# Designing a minibinder against RsfS

The target was the ribosomal silencing factor RsfS from Chlorobiaceae.

Target sequence: MKSEHESNEAMVQEIEESELLAQRIAELALEKKCEVVKILDVRGLTSITDFFVIATADSERKAKASADHILDELRTEEGERPLHVEGLDSQHWILLDYVDVVVHLFLPDERRFYDLESLWSDAPTTLVG

Starting binder sequence: MSEEEELIELAERAVEALEKALDQPDRLMAVYLYIYGAYLVAEEFADENPEIFEELRERAERIGEKYREARRRARRRRR

Structure prediction before any mutation:
């Protein structure tokens, strides 16, 4: 819909491209069987990005495969390329920086140790799967 | 040094690290996110000097906006 007269009564809000991107990334992580996939809305907490997507992969191989899946599908579907990728060598905490969304893929022990969810506990959080 | 003074020093170092990240917009992301999250936790416990932490937060937000714009620009030029 191109109309700008849409009222807030209809609960229609313009969904930012970053929120749609975060949702798509969470779906891609679930396709690779990542677990406890959450979206943290950090827009009220920091200006460096809009969303974190945090997911658990139960092995290094799954973490790498999940990262590759996200990278490949976003490039093909959206023309989206990350600014940079961190952690591919250890595969215990992989970070994909799409600027407006930052993806965190953790093995279970690292997710518990770094506990980003507690550090960012004021962020509205959506459990996607 | 009191616990609050340690938290203020940590917050100041996090802001400094963020300022340095402007020179290398494709580096230090995981470290920055961890340090900035730790700063937000410290702000929750800084009851005695809320104005100092608010000022540091506002500085970090302004620098964060510049860092985000630098990242957007770098991404458009990445090959």

Every structure and outcome described here was computed, and none was measured.

## The contacts around target E86, I48 and F52

The first mutant combined the binder edits A30→Y and E61→G and was inferior to the starting design by the score. A30 had rested against target W93, with a backbone hydrogen bond to target E86, while E61 had bonded to target S47. The mutant could not be placed reliably. Tyrosine may have been too bulky, or glycine may have loosened the third helix. The starting design remained the baseline.

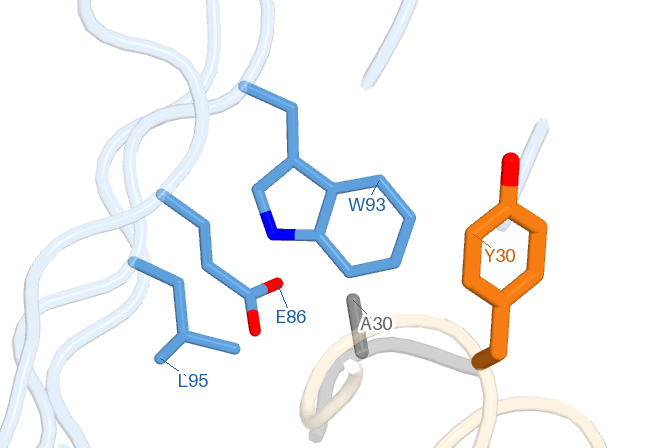
Binder edit A30→Y, overlaid on the earlier pose near target E86, W93 and L95, with the old side chain gray, the new one orange and target residues blue. These views use one predicted model apiece and draw its polar contacts as dashes; only those that persist from model to model count as bonds in the text.

Editing a binder loop with Q24→D and R27→K was predicted to impair binding. Q24 had made no lasting contact and R27 had only grazed target E86, so the contacts did not explain why the mutant's pose became uncertain.

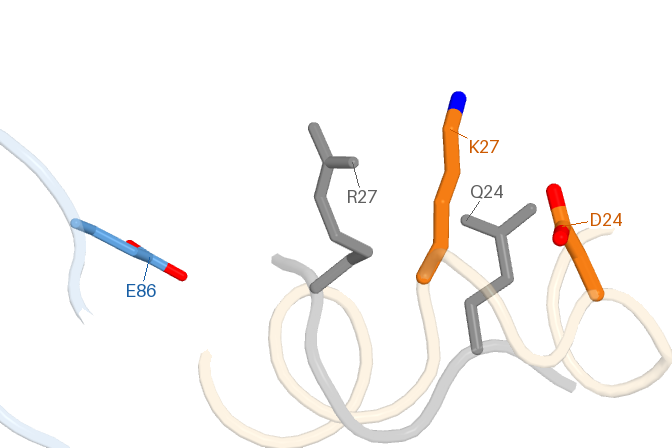
Binder edits R27→K and Q24→D, overlaid on the earlier pose near target E86.

The pair L33→E and R68→Y was inferior by the score. Binder L33 had packed against target I48 and F52, while R68 had lain on target I48 and T49 and formed salt bridges with target D50 and D100. No dependable pose emerged. Placing a charge on a nonpolar surface and removing one from an acidic patch were both plausible causes.

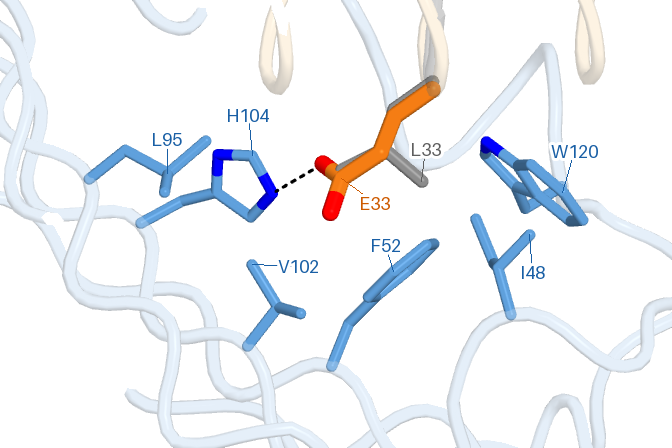
Binder edit L33→E among target I48, F52, L95, V102, H104 and W120.

Together, Y36→L and R71→A left predicted binding about the same, and the baseline stayed. Leucine kept the tyrosine's contact with target W120 but not with T46. Alanine barely reached target I48, giving up the arginine's salt bridge to D97, its packing on L83 and V99, and its bonds to the I48 and V99 backbones. The pose shifted, bringing binder L10 onto target S118 and L119 and binder A17 onto target F113, which may have offset the losses.

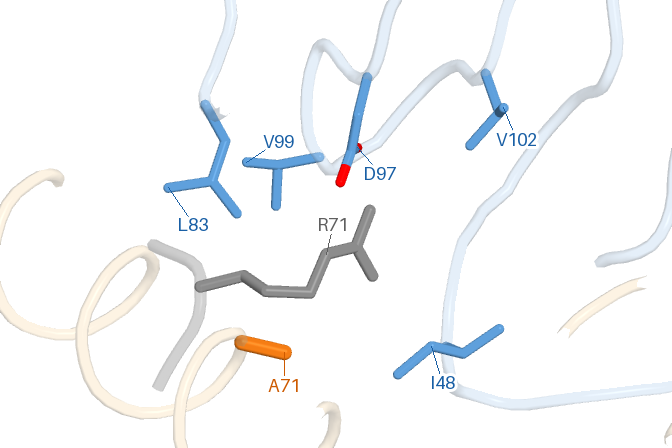
Binder edit R71→A near target I48, L83, D97, V99 and V102.

A mutant carrying L33→D and R75→N was predicted to impair binding. It had no reliable pose, and had replaced both the leucine on target I48 and F52 and an arginine that packed on target V99 and bonded to the backbone of target Y98. As with glutamate, burying an acid at position 33 was a possible cause, although neither acid was tested alone.

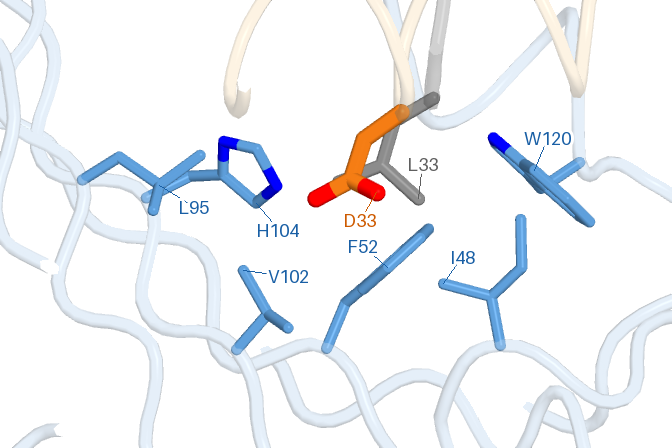
Binder edit L33→D among target I48, F52, L95, V102, H104 and W120.

With Y36→P and R71→Q, the binder was inferior by the score. The model could not settle on a pose after losing the tyrosine on target T46 and W120 and the arginine paired with target D97. Since the same two positions had tolerated leucine and alanine, the likelier culprit was proline, which disrupts helical hydrogen bonding.

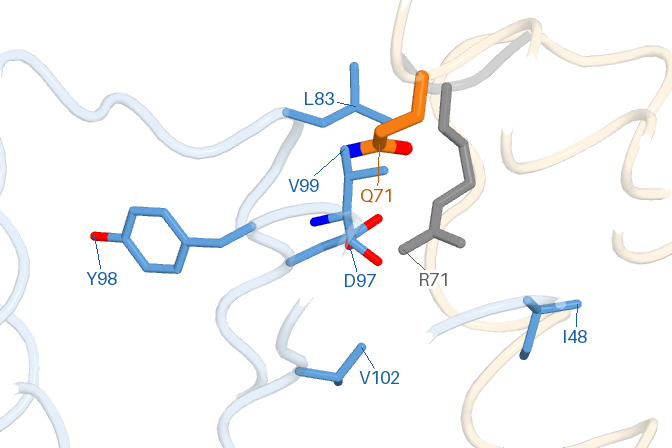
Binder edit R71→Q, overlaid on the earlier pose near target I48, L83, D97 and V99.

The single edit L33→T was predicted to improve binding, and this mutant became the baseline. Whereas leucine had touched target I48 and F52, threonine packed on F52, H104, L116 and W120 and made a backbone hydrogen bond to W120. Binder M29 now covered target I48, and binder R27 bonded to the backbone of target W93. A smaller, uncharged side chain may have let the second helix sit more snugly.

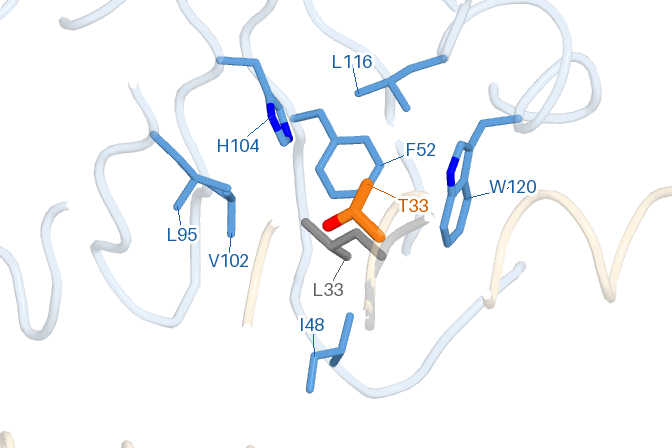
Binder edit L33→T among target I48, F52, H104, L116 and W120.

Adding L28→S and G64→A gave a mutant that was superior by the score, and both edits were carried forward. Binder position 28 kept its backbone hydrogen bond to target E86. Position 64 had brushed target S47 and I48 and now brushed only I48. These contacts explained little, though serine may have suited the loop just before the second helix, and alanine generally stabilizes a helix better than glycine.

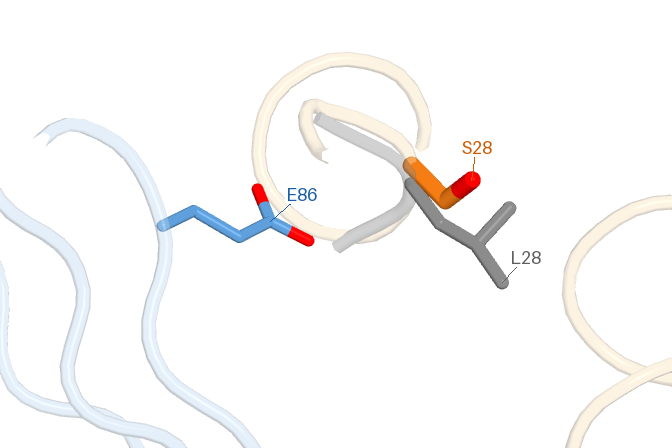
Binder edit L28→S beside target E86.

## The surface around target W120

Combining the reversal S28→L with Y36→L was predicted to impair binding severely. Position 28 still bonded to target E86 through its backbone, and L36 touched target T46 and I48 as well as W120, the tyrosine's only partner in this baseline. Binder Y67 gained packing on target I48, and R71 and A74 on target L83. However, binder Y32 lost its hydrogen bond to target T46, and R71 its packing on target I48. Broader contact was evidently no guarantee, and the cost could not be assigned to either edit.

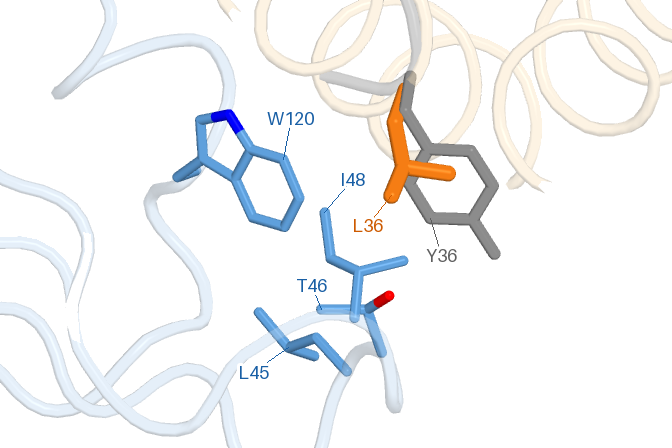
Binder edit Y36→L near target L45, T46, I48 and W120.

On its own, Y36→I was far inferior by the score. The tyrosine had packed on target W120, whereas the isoleucine mutant had no credible pose. Isoleucine branches close to the backbone and may have fitted this helical site poorly, suggesting that hydrophobicity alone was insufficient.

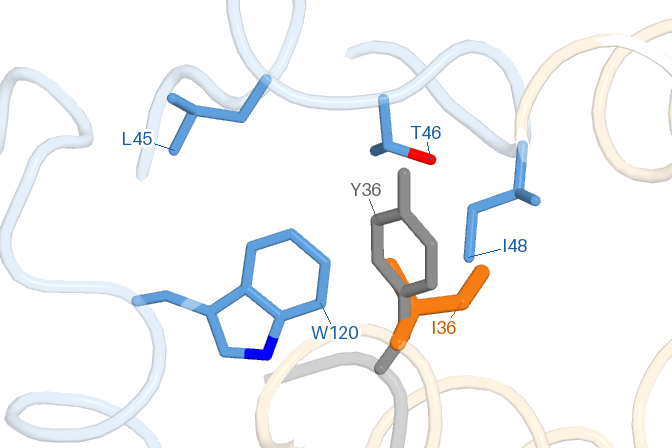
Binder edit Y36→I near target L45, T46, I48 and W120.

The edits R13→G and G37→W were predicted to impair binding. Binder R13 had lightly touched target F113, and G37 had just reached target L119 and W120. The mutant adopted a different pose in which neither new residue held a contact. There may have been no room for tryptophan where glycine had approached the target, although a glycine in the first helix could also have contributed.

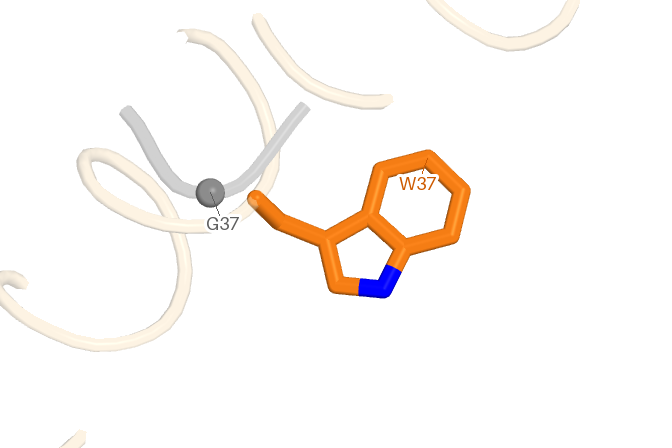
Binder edit G37→W, with the old binder overlaid on the new pose and no target residue near enough to draw.

At the same positions, R13→K and G37→N proved far inferior by the score. In place of the light contacts with target F113, L119 and W120, there was no trustworthy pose at all. Because lysine is a conservative replacement for arginine, this mutant and the previous one together suggested that position 37 had little space for a side chain.

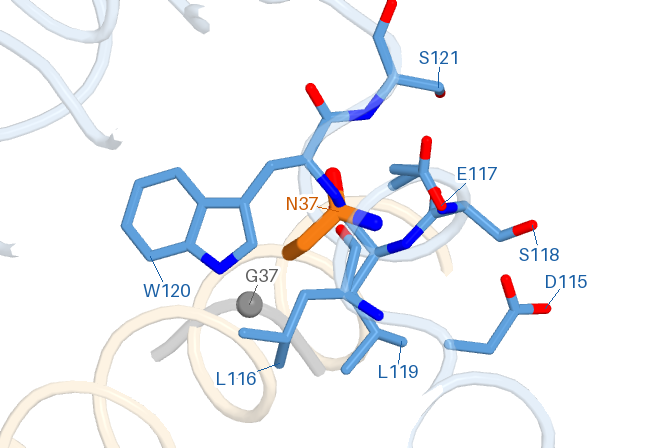
Binder edit G37→N, overlaid on the earlier pose beside target residues D115 to S121.

The mutant with D26→H and Y36→M was predicted to improve binding greatly and became the baseline. Methionine packed on target W120 as tyrosine had, while histidine made no steady contact where aspartate had grazed target E86. The pose shifted: binder S28 exchanged its backbone bond to target E86 for a side-chain bond, M29 reached target V102, and R57 bonded to the backbone of target L45. Binder R27 lost its bond to target W93, and R71 its packing on target I48.

Flexible, unbranched methionine may have accommodated this shift, and removing an acid near target E86 may have eased repulsion. Neither edit was tested separately.

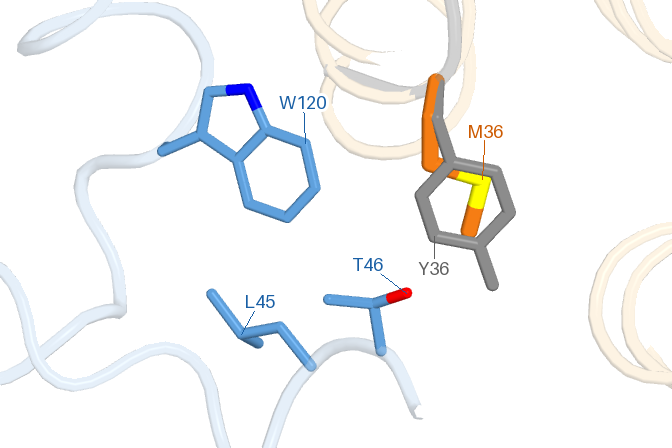
Binder edit Y36→M near target L45, T46 and W120.

## The target's T46–D50 loop and neighboring contacts

Introducing E65→D and R68→Q made the binder far inferior by the score. E65 had barely touched target S47, but R68 had bonded to the S47 backbone, packed on target I48 and T49, and paired with target D50 and D100. Neither replacement held a contact. The pose shifted, and binder M29 left target V102. The shorter, neutral glutamine probably accounted for much of the loss, consistent with the earlier mutant bearing tyrosine here.

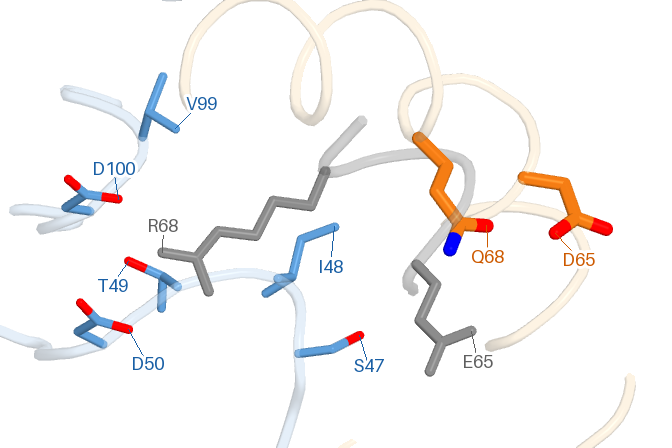
Binder edits R68→Q and E65→D near target S47, I48, T49, D50, V99 and D100.

A large impairment of binding was predicted for A30→G with R57→L. Glycine retained the backbone bond to target E86 but lost alanine's packing on target W93. Leucine could not reproduce the arginine's bond to the backbone of target L45, and binder E61 also lost its bond to the backbone of target S47. The mutant thus gave up contacts at two separate sites, either of which could have mattered.

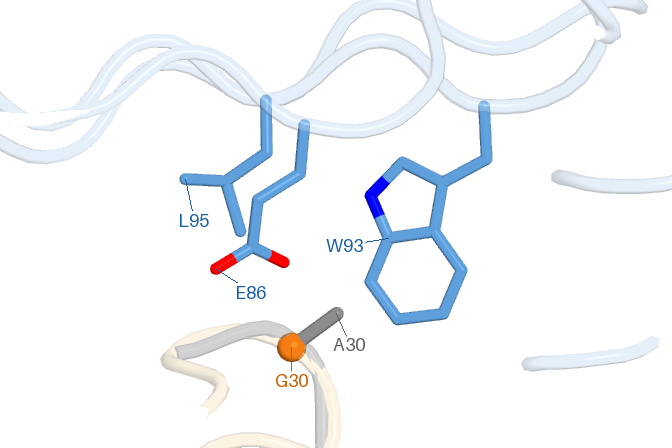
Binder edit A30→G near target E86, W93 and L95.

Pairing Y32→A with R62→E was likewise far inferior by the score. Binder Y32 had hydrogen-bonded to target T46 and packed on target I48, which alanine scarcely reached. Binder S28, R57 and E61 also lost bonds to target E86, L45 and S47, respectively. Position 62 made no steady contact before or after, so removing the tyrosine was the more direct explanation, though the charge reversal could have contributed.

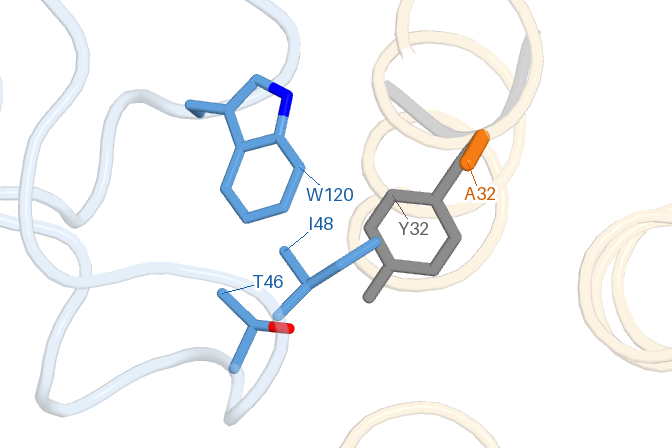
Binder edit Y32→A near target T46, I48 and W120.

The combination of Y34→V and R71→M was predicted to impair binding. Valine kept the tyrosine's contact with target Y114 but touched W93 instead of L119. Methionine only skimmed target I48, losing the arginine's salt bridge to D97, its backbone partners I48 and V99, and its packing on L83 and V99. As the pose shifted, binder R68 also lost target S47, T49 and D50. Alanine had been tolerated at position 71 in another context, so the missing arginine was not necessarily the cause.

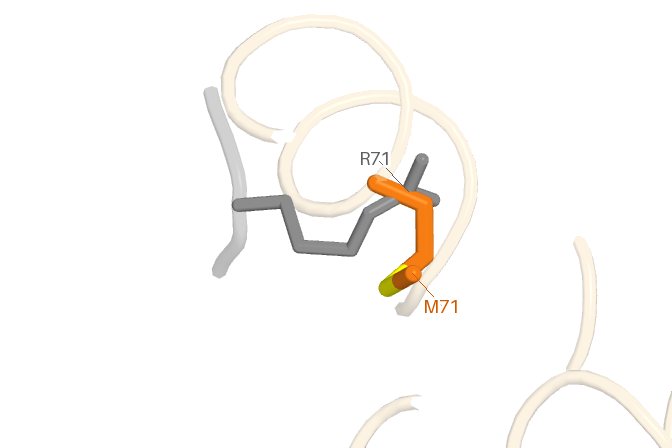
Binder edit R71→M, with the old binder overlaid on the new pose and no target residue near enough to draw.

## The interface as a whole

The best design carried D26→H, L28→S, L33→T, Y36→M and G64→A. It was far superior to the starting design by the score, and its interface was predicted with confidence.

Best binder sequence: MSEEEELIELAERAVEALEKALDQPHRSMAVYTYIMGAYLVAEEFADENPEIFEELRERAERIAEKYREARRRARRRRR

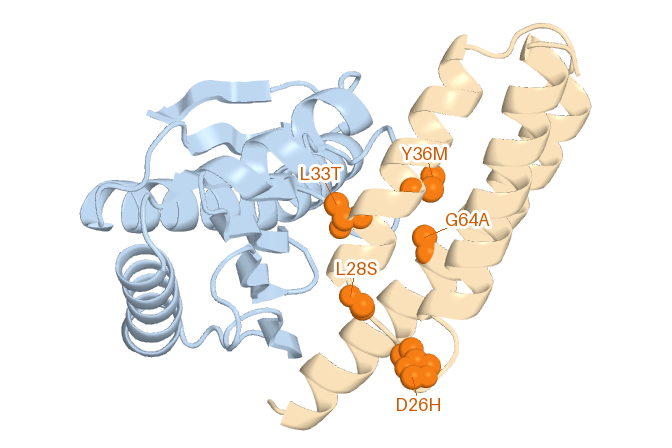
The whole complex, with the target pale blue, the binder pale orange and side chains differing from the start as orange spheres.

The predictions favored a second helix whose side chains fitted the target closely in size and shape. The clearest evidence was for small, uncharged threonine at binder position 33, against target F52, H104, L116 and W120. Methionine at 36 lay on target W120, alanine at 30 on W93, and methionine at 29 on I48, L95 and V102. The tyrosine at 32 supplied both a hydroxyl for target T46 and a ring for I48, while Y34, L40 and V41 together covered target Y114, L119, W120 and L45. Position 37 appeared best left as glycine.

Around this core, the predictions favored serine at binder position 28 to bond with target E86, alanine at 64 beside target I48, and R57 and E61 to bond with the target's L45–S47 stretch. The acidic patch was served by long, positive side chains: binder R68 for target D50 and D100, R75 for D100, and R71, which appeared more dispensable, for D97.

The predictions disfavored acids at position 33, isoleucine or proline at 36, tryptophan or asparagine at 37, tyrosine or glycine at 30, and loss of Y32 or R68. Apart from isoleucine at 36, these warnings rested on paired edits and were correspondingly less certain.